# Reshaping a Minibinder for Catechol-2,3-dioxygenase

Our target was catechol-2,3-dioxygenase from Flavobacteriaceae.

Target sequence: MKIKELIIYTSKLNLQIDFYTTVLELPITISTPESTSFKIGESILTLKYRKNTTPYHFALNIPSNKEKEALYWLKERVDILGFDTKEIIDFSSWNAKAIYFYDLDNNIVEFIARKNLNINSEEKFTAKSILNISEVGIASTNIESTFNKVNLIDNIEVYSGDFIKFCALGNENGLFILSNNKLRKWFPTGDQIYQSDFVVKGDFNFEFKNGEIIEIM

Starting minibinder: VLTPEERSERHRRQMDLLAEFVEREALSADERKRLVLLVYSGEARAERATKDLNEGEPAAAFAERLLAQ

Modelled complex:
């Protein structure tokens, strides 16, 4: 399962463009007065202007062997959102290591090194090392219902979790992270999980709008 | 020092103040980019960002207040 494009909204478009281009050094692919797209390896992140927005969570895959270099690269650029005094979070059940930070909208952005992918790099870590969009968070008050709607678009596997609090759909190349926003907060910050609207394109093409999955072409 | 919740609220407040300052002062694109770099680089890049902003400029003074909280 691949996420080729993620479209999210921001009320601070010019400042967010500065963050992704100047702080994270991502190249712009397309820019209009109300929308800007950034290349992230094999994926595209698109920011569109909207007056009122709520924060998102999404993750970016980095090379399987680069979590330490990515941490040093990030510490020159952003404050690291740690947990329990650790800056690199070990998700042993996923065989992955992750690093979290905020962009200007308090979106929780994650770099994740997935050991099972075995995609190693011998190059110095730079913005060009980022592989693709790995995860997007989906707020759901009924995880089984949301799973069933996604699974009606096309068959999708449960990677991890259950239908109560948390369910990751897809595989290590791309996951929809269903979280019950009445029962959980975002890790590692404890931030509220909002039903923030977005569009995803790739192996799945849908809009998440007002808590509903709406298939698009 | 800060709890995760206090850090989240401080970051949100800082970014709102940054956005308000940029609009109020009608910063050029170059000034805005340098200010974003200064605010995000933290102490690791503060010396370079300060060189690019004249000491005593409204933007430089704003950045110092914002980073100090």
């Amino acid at each position: 399962m691949k996420i080729k494009e993620l479209i999210i909204y921001t009320s601070k478009l010019n400042l967010q463009i500065d963050f992704y281009t100047t702080v994270l050094e991502l190249p712009i692919t397309i820019s209009t007065p109300e929308s800007t797209s950034f290349k992230i390896g094999e994926s595209i992140l698109t920011l569109k202007y909207r007056k009122n927005t709520t924060p998102y969570h999404f993750a970016l895959n980095i090379p399987s062997n680069k979590e330490k270099e990515a941490l040093y690269w990030l510490k020159e650029r952003v404050d690291i959102l740690g947990f329990d005094t650790k800056e690199i979070i070990d998700f042993s059940s996923w065989n992955a290591k992750a690093i979290y930070f905020y962009d200007l909208d308090n979106n929780i952005v994650e770099f994740i090194a997935r050991k099972n992918l075995n995609i190693n790099s011998e190059e110095k870590f730079t913005a060009k090392s980022i592989l693709n969009i790995s995860e997007v968070g989906i707020a759901s008050t009924n995880i089984e219902s949301t799973f069933n709607k996604v699974n009606l678009i096309d068959n999708i596997e449960v990677y991890s979790g259950d239908f109560i609090k948390f369910c990751a759909l897809g595989n290590e190349n791309g996951l929809f992270i269903l979280s019950n926003n009445k029962l959980r907060k975002w890790f590692p910050t404890g931030d509220q999980i909002y039903q923030s609207d977005f569009v995803v394109k790739g192996d799945f093409n849908f809009e998440f709008k007002n808590g509903e999955i709406i298939e698009i072409m | 020092v800060l709890t995760p919740e206090e850090r989240s609220e401080r970051h949100r407040r800082q970014m709102d103040l940054l956005a308000e300052f940029v609009e109020r002062e009608a910063l050029s694109a170059d000034e805005r980019k340098r200010l974003v770099l200064l605010v995000y680089s933290g102490e690791a890049r503060a010396e370079r960002a300060t060189k690019d902003l004249n000491e005593g400029e409204p933007a430089a003074a704003f950045a110092e207040r914002l980073l100090a909280q």

Every structure and every verdict on binding came from computation rather than measurement.

## Trial 1: P4V+L18Y+Y40L+R45Y

We began with four binder mutations. On helix 1, P4 touched target T189, and L18 grazed target L15 and L104. On helix 2, Y40 nestled among target F19, V23, V78 and L104, hydrogen bonding to the target backbone at D103 and L104. On helix 3, R45 met target E76, near the like charge of target R77.

The predicted effect was strongly negative, so the starting design remained the current lead. No reliable complex emerged. Leucine may have filled the tyrosine's hydrophobic pocket poorly, although any of the four mutations could have contributed.

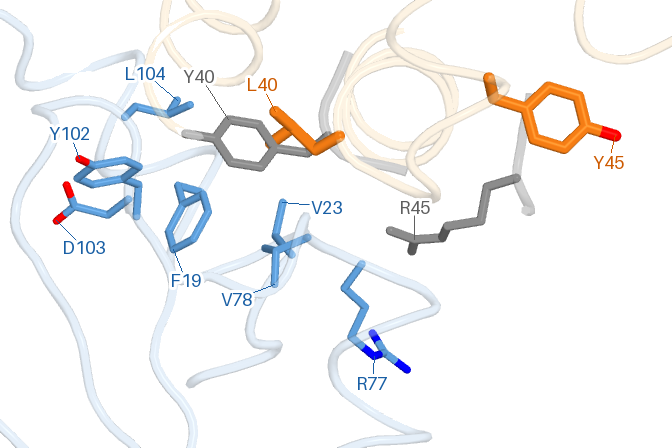
Y40L and R45Y near target F19, V23, R77 and L104, with old side chains gray, new ones orange and target residues blue. Throughout, dashed lines are the polar contacts of just the one model drawn; only those that persist from model to model count as bonds in the text.

## Trial 2: R12K+R32K

Next, two binder arginines became lysines. R12, on helix 1, used its backbone to hydrogen bond with target N106. R32, on helix 2, lay against target N14, L15 and D18, forming a salt bridge with that aspartate.

Predicted affinity fell sharply, and the binder's placement became uncertain. Both charges were preserved, so arginine's reach or shape may have mattered at one or both sites.

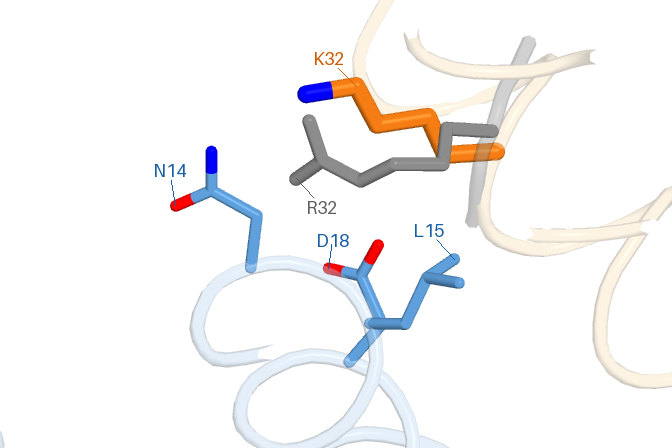
R32K beside target N14, L15 and D18.

## Trial 3: A44L

This mutation enlarged binder A44, a helix 3 residue with no lasting hold on the target.

Predicted affinity was essentially unchanged, and the mutation was not kept. Leucine found no consistent partner either, which probably explained the indifference.

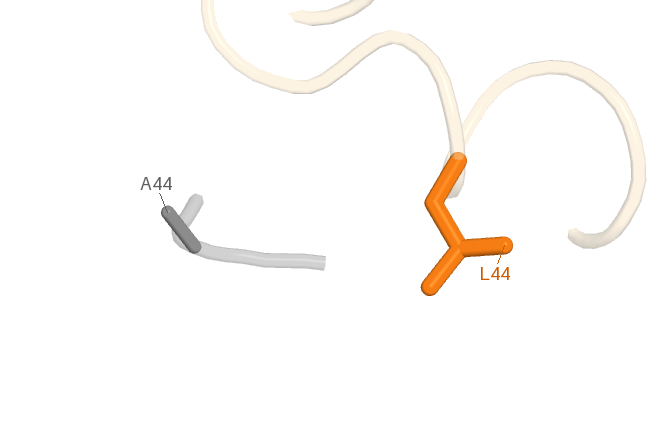
A44L, with the old binder overlaid on the new pose and no target residue near enough to draw.

## Trial 4: V22A+K33R

Binder V22, on helix 1, only brushed target L15, while binder K33, on helix 2, rested against target D18.

The pair underperformed badly in silico and gave no trustworthy pose. Perhaps alanine weakened the binder's own packing, or arginine fitted poorly; the trial could not separate the two.

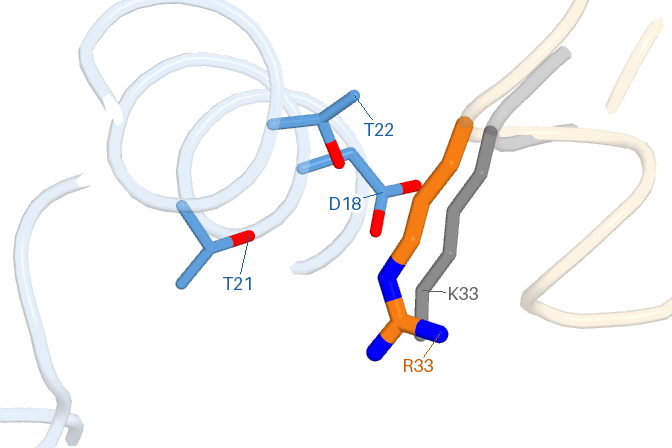
K33R beside target D18, T21 and T22.

## Trial 5: H11K+R32I

Binder H11, on helix 1, touched target Y102, L104 and N106, hydrogen bonding to the last. Binder R32 held the salt bridge to target D18.

The result was a steep fall in predicted affinity, with no dependable structure to inspect. Lysine lacked histidine's flat ring and isoleucine could not pair with an acid, so both were plausible contributors.

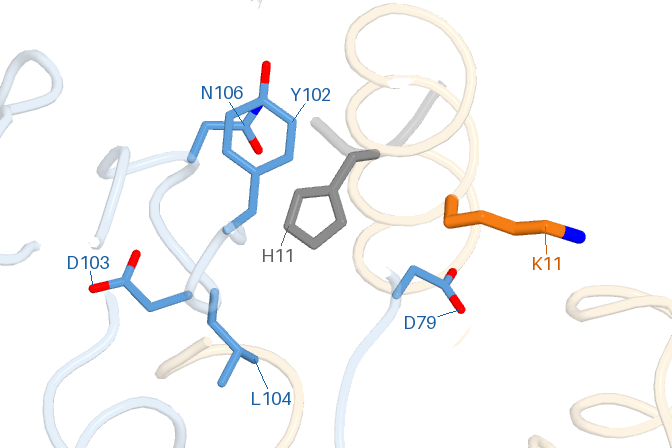
H11K, overlaid on the earlier design's pose, near target Y102, L104 and N106.

## Trial 6: D16K+R32E

Here two binder charges were reversed. D16, on helix 1, had formed a salt bridge with target K12, as binder R32 had with target D18.

The predicted effect was negative. Binder K16 lost its partner, while E32 stayed against the target, hydrogen bonding to the backbone of target L15 but sitting near the like charge of target D18. Elsewhere, binder L37 and S41 gained contacts and R12 lost its hydrogen bond. The broken salt bridges probably outweighed the gains.

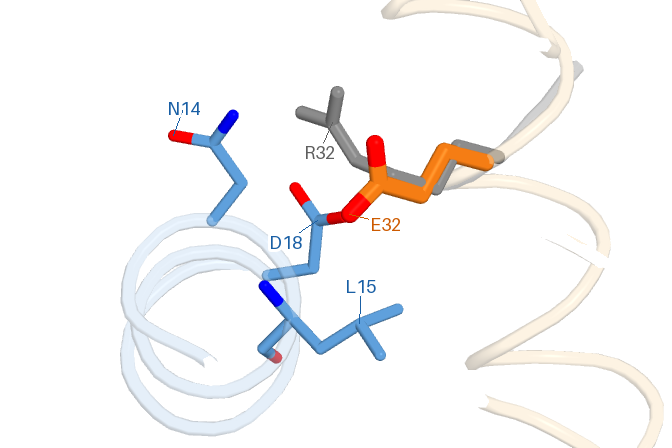
R32E with target N14, L15 and D18.

## Trial 7: P4S+R12T+V22M+A44W

In the current lead, P4 met target T189, the R12 backbone bonded to target N106, V22 skimmed target L15, and A44 had no regular partner.

This variant fell far behind in predicted affinity and could not be placed reliably. Losing proline's ring might have mattered, but the contacts identified no single cause.

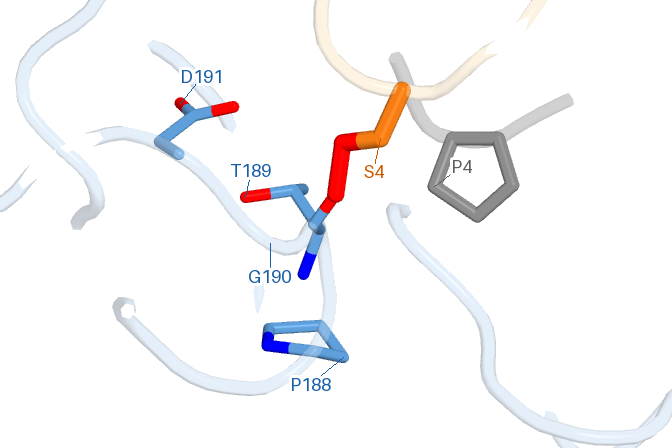
P4S near target P188, T189 and D191.

## Trial 8: Y40F

This mutation removed just the hydroxyl from binder Y40, which sat in the target's hydrophobic pocket and hydrogen bonded to the backbone of target D103 and L104.

Predicted affinity rose, and the variant became the current lead. F40 touched target F19, V23, D103 and L104 without those hydrogen bonds. Binder H11 left target L104 and switched its hydrogen bond from target N106 to the backbone of target D103. Binder L37 reached target V23, and binder S41 bonded to the backbone of target R77. Burying a hydroxyl meant stripping away its water, a cost that tyrosine's hydrogen bonds may not have repaid.

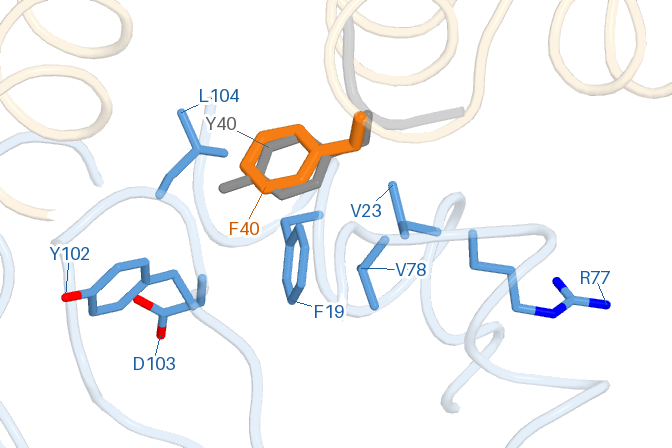
Y40F among target F19, V23, D103 and L104.

## Trial 9: L18F+F40W

Two binder side chains then grew: L18, at the fringe of target L15 and L104, and F40, in the pocket by target F19 and V23.

Together they had a large negative predicted effect. F18 made fuller contact with target L15 and L104, but binder W40 and L37 both lost target V23, and binder K33 lost target T22. Tryptophan may have been too bulky to seat helix 2 well, though F18 could have shared the blame.

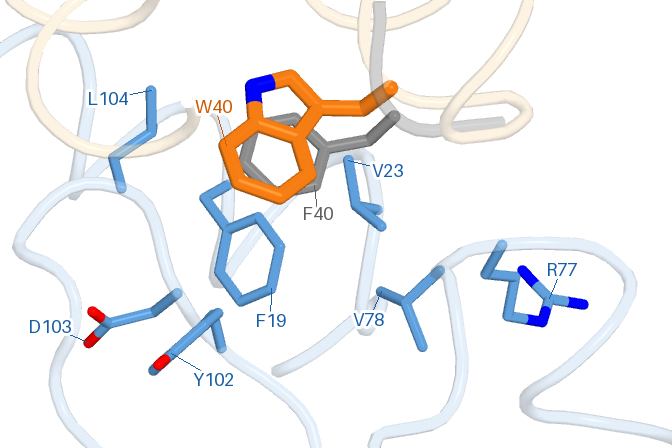
F40W among target F19, V23, D103 and L104.

## Trial 10: D30A+K51P

Neither binder D30, on helix 2, nor binder K51, in a loop, had engaged the target consistently.

The variant outperformed the current lead in silico, and both mutations were carried forward with Y40F. The new residues also stayed off the target, so contacts offered no explanation. Alanine may have favored the helix, or proline stiffened the loop.

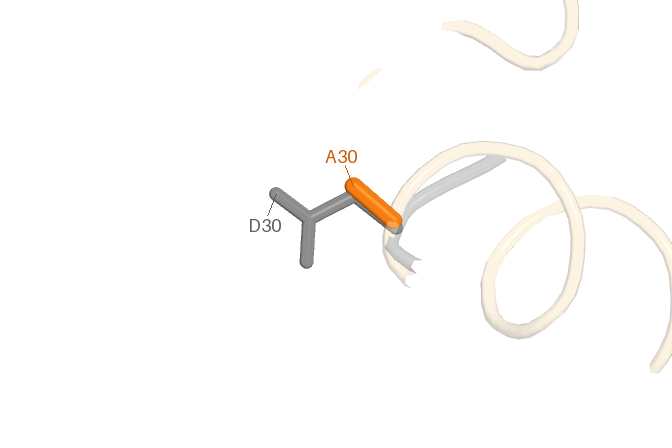
D30A, with no target residue close enough to show.

## Trial 11: H11F+M15Q+R32A+S41T

Binder H11 touched target Y102 and N106 and bonded to the backbone of target D103. Also on the binder, helix 1 residue M15 leaned on target L104, R32 paired with target D18, and loop residue S41 bonded to the backbone of target R77.

Predicted affinity dropped steeply, leaving no credible pose. Disturbing polar and hydrophobic contacts on both helices at once was probably too much.

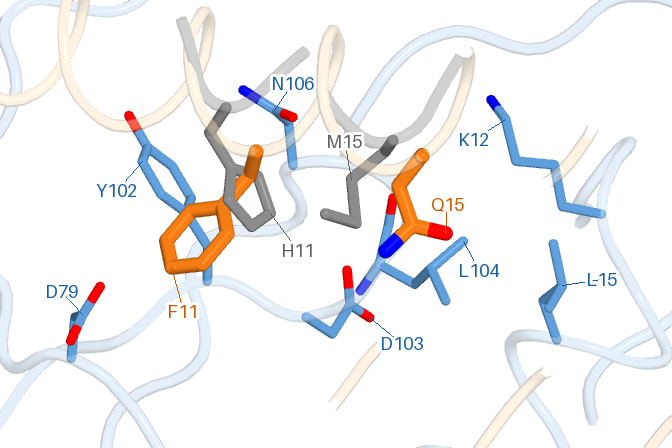
H11F and M15Q, overlaid on the earlier design's pose, near target Y102, D103, L104 and N106.

## Trial 12: G42P

Binder G42, at the start of helix 3, had no persistent target contact.

With proline there, the design underperformed in silico. P42 reached target E76, and binder R45 gained hydrogen bonds to the backbone of target K75 and V78. However, binder K33, L37 and F40 lost target T22, V23 and D103, respectively. The rigid ring may have shifted helix 2 unfavorably.

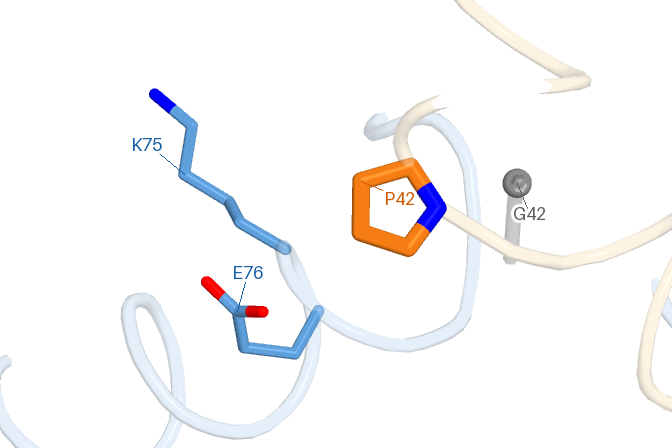
G42P beside target K75 and E76.

## Trial 13: P4N+R7Q+R12Q+K33Q

On the binder's first helix, P4 touched target T189, R7 touched target L81, and the R12 backbone bonded to target N106. Binder K33 lay against target D18 and T22.

The predicted effect was heavily negative, yet all four replacements kept those neighbors. N4 even added a hydrogen bond to the backbone of target P188, while Q12 touched target N106 without the earlier bond. Contacts explained little; removing three positive charges may have weakened attraction to nearby target acids.

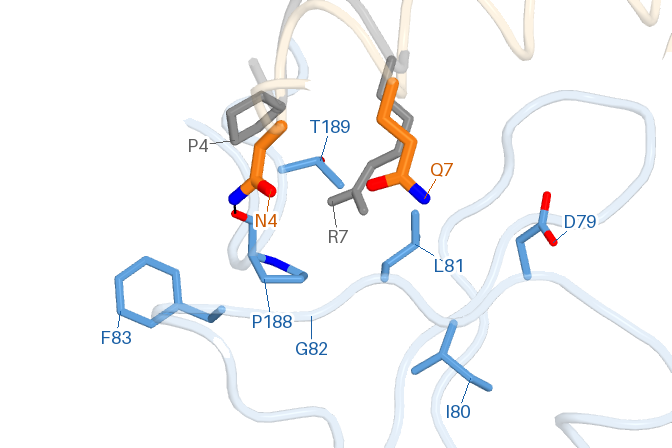
R7Q and P4N near target L81, P188 and T189.

## Trial 14: R12N+L37Q+F40I+S41Y

Binder L37 covered target T22 and V23, beside the pocket holding binder F40. Binder R12 and S41 made hydrogen bonds with target N106 and R77, respectively.

In silico, the variant underperformed by a wide margin, and its position was unresolved. Isoleucine, like leucine earlier, may have been a poor substitute for an aromatic ring, but neither was tested alone.

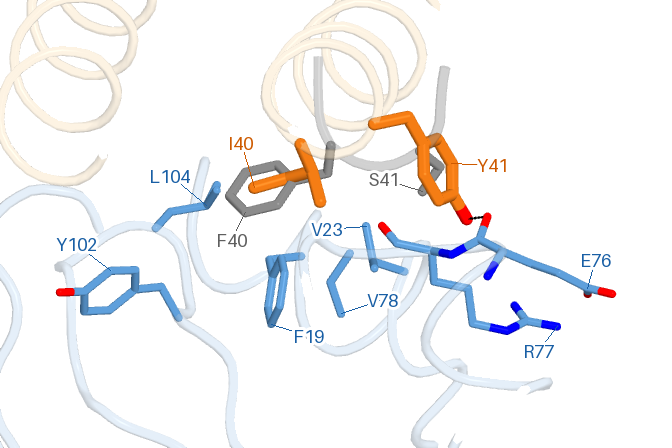
F40I and S41Y near target F19, V23, R77 and L104.

## Trial 15: R10L+L37E+A44G+A59F

Of these binder residues, only L37 had steady partners, target T22 and V23. R10, A44 and A59 sat on helices 1, 3 and 4.

Predicted affinity rose, and all four mutations joined the current lead. E37 merely grazed target T22. Binder L18 settled against target L15, while binder R45 touched target R77 and bonded to the backbone of target K75. Binder F40 lost target D103 and L104, and binder R32 lost its packing against target D18 but kept the salt bridge. The binder may have reseated favorably, though no single mutation could be credited.

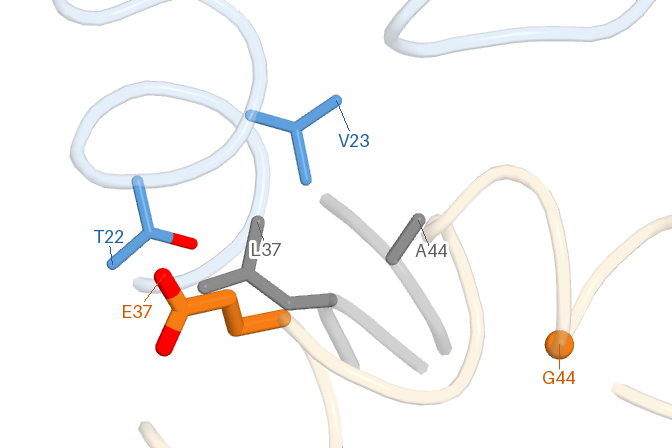
L37E and A44G with target T22 and V23.

## The final design and what this target wanted

The best design came from trial 15. It carried R10L+D30A+L37E+Y40F+A44G+K51P+A59F and far outperformed the start in silico, with a confidently predicted interface.

Final sequence: VLTPEERSELHRRQMDLLAEFVEREALSAAERKRLVELVFSGEGRAERATPDLNEGEPFAAFAERLLAQ

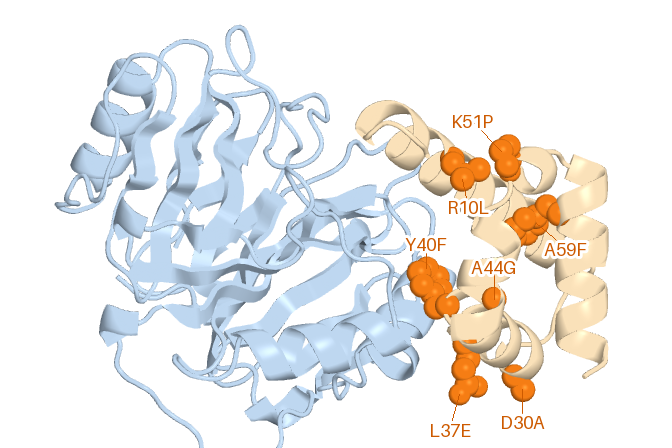
The whole final complex, with the target pale blue, the binder pale orange and side chains that differ from the start as orange spheres.

The predictions favored phenylalanine at binder position 40, against target F19 and V23; this was the only gain traced to a single mutation. They also favored complementary charges: an acid at binder position 16 for target K12, and arginine at 32 for target D18, supported by binder K33 and V36.

Along helix 1, the favored design used a small polar S8 to hydrogen bond with target Y102, N106 and D191. Binder H11 and R12 met the same patch, while hydrophobic M15 and L18 covered target L104 and L15. On helix 3, R45 bonded to the target backbone and formed a salt bridge with target D79.

The predictions disfavored proline at binder position 42. With less certainty, because the mutations came in groups, they also argued against tryptophan or aliphatic residues at 40, reversing the salt bridge charges, and replacing binder H11, R12, R32 or K33, even with similar side chains.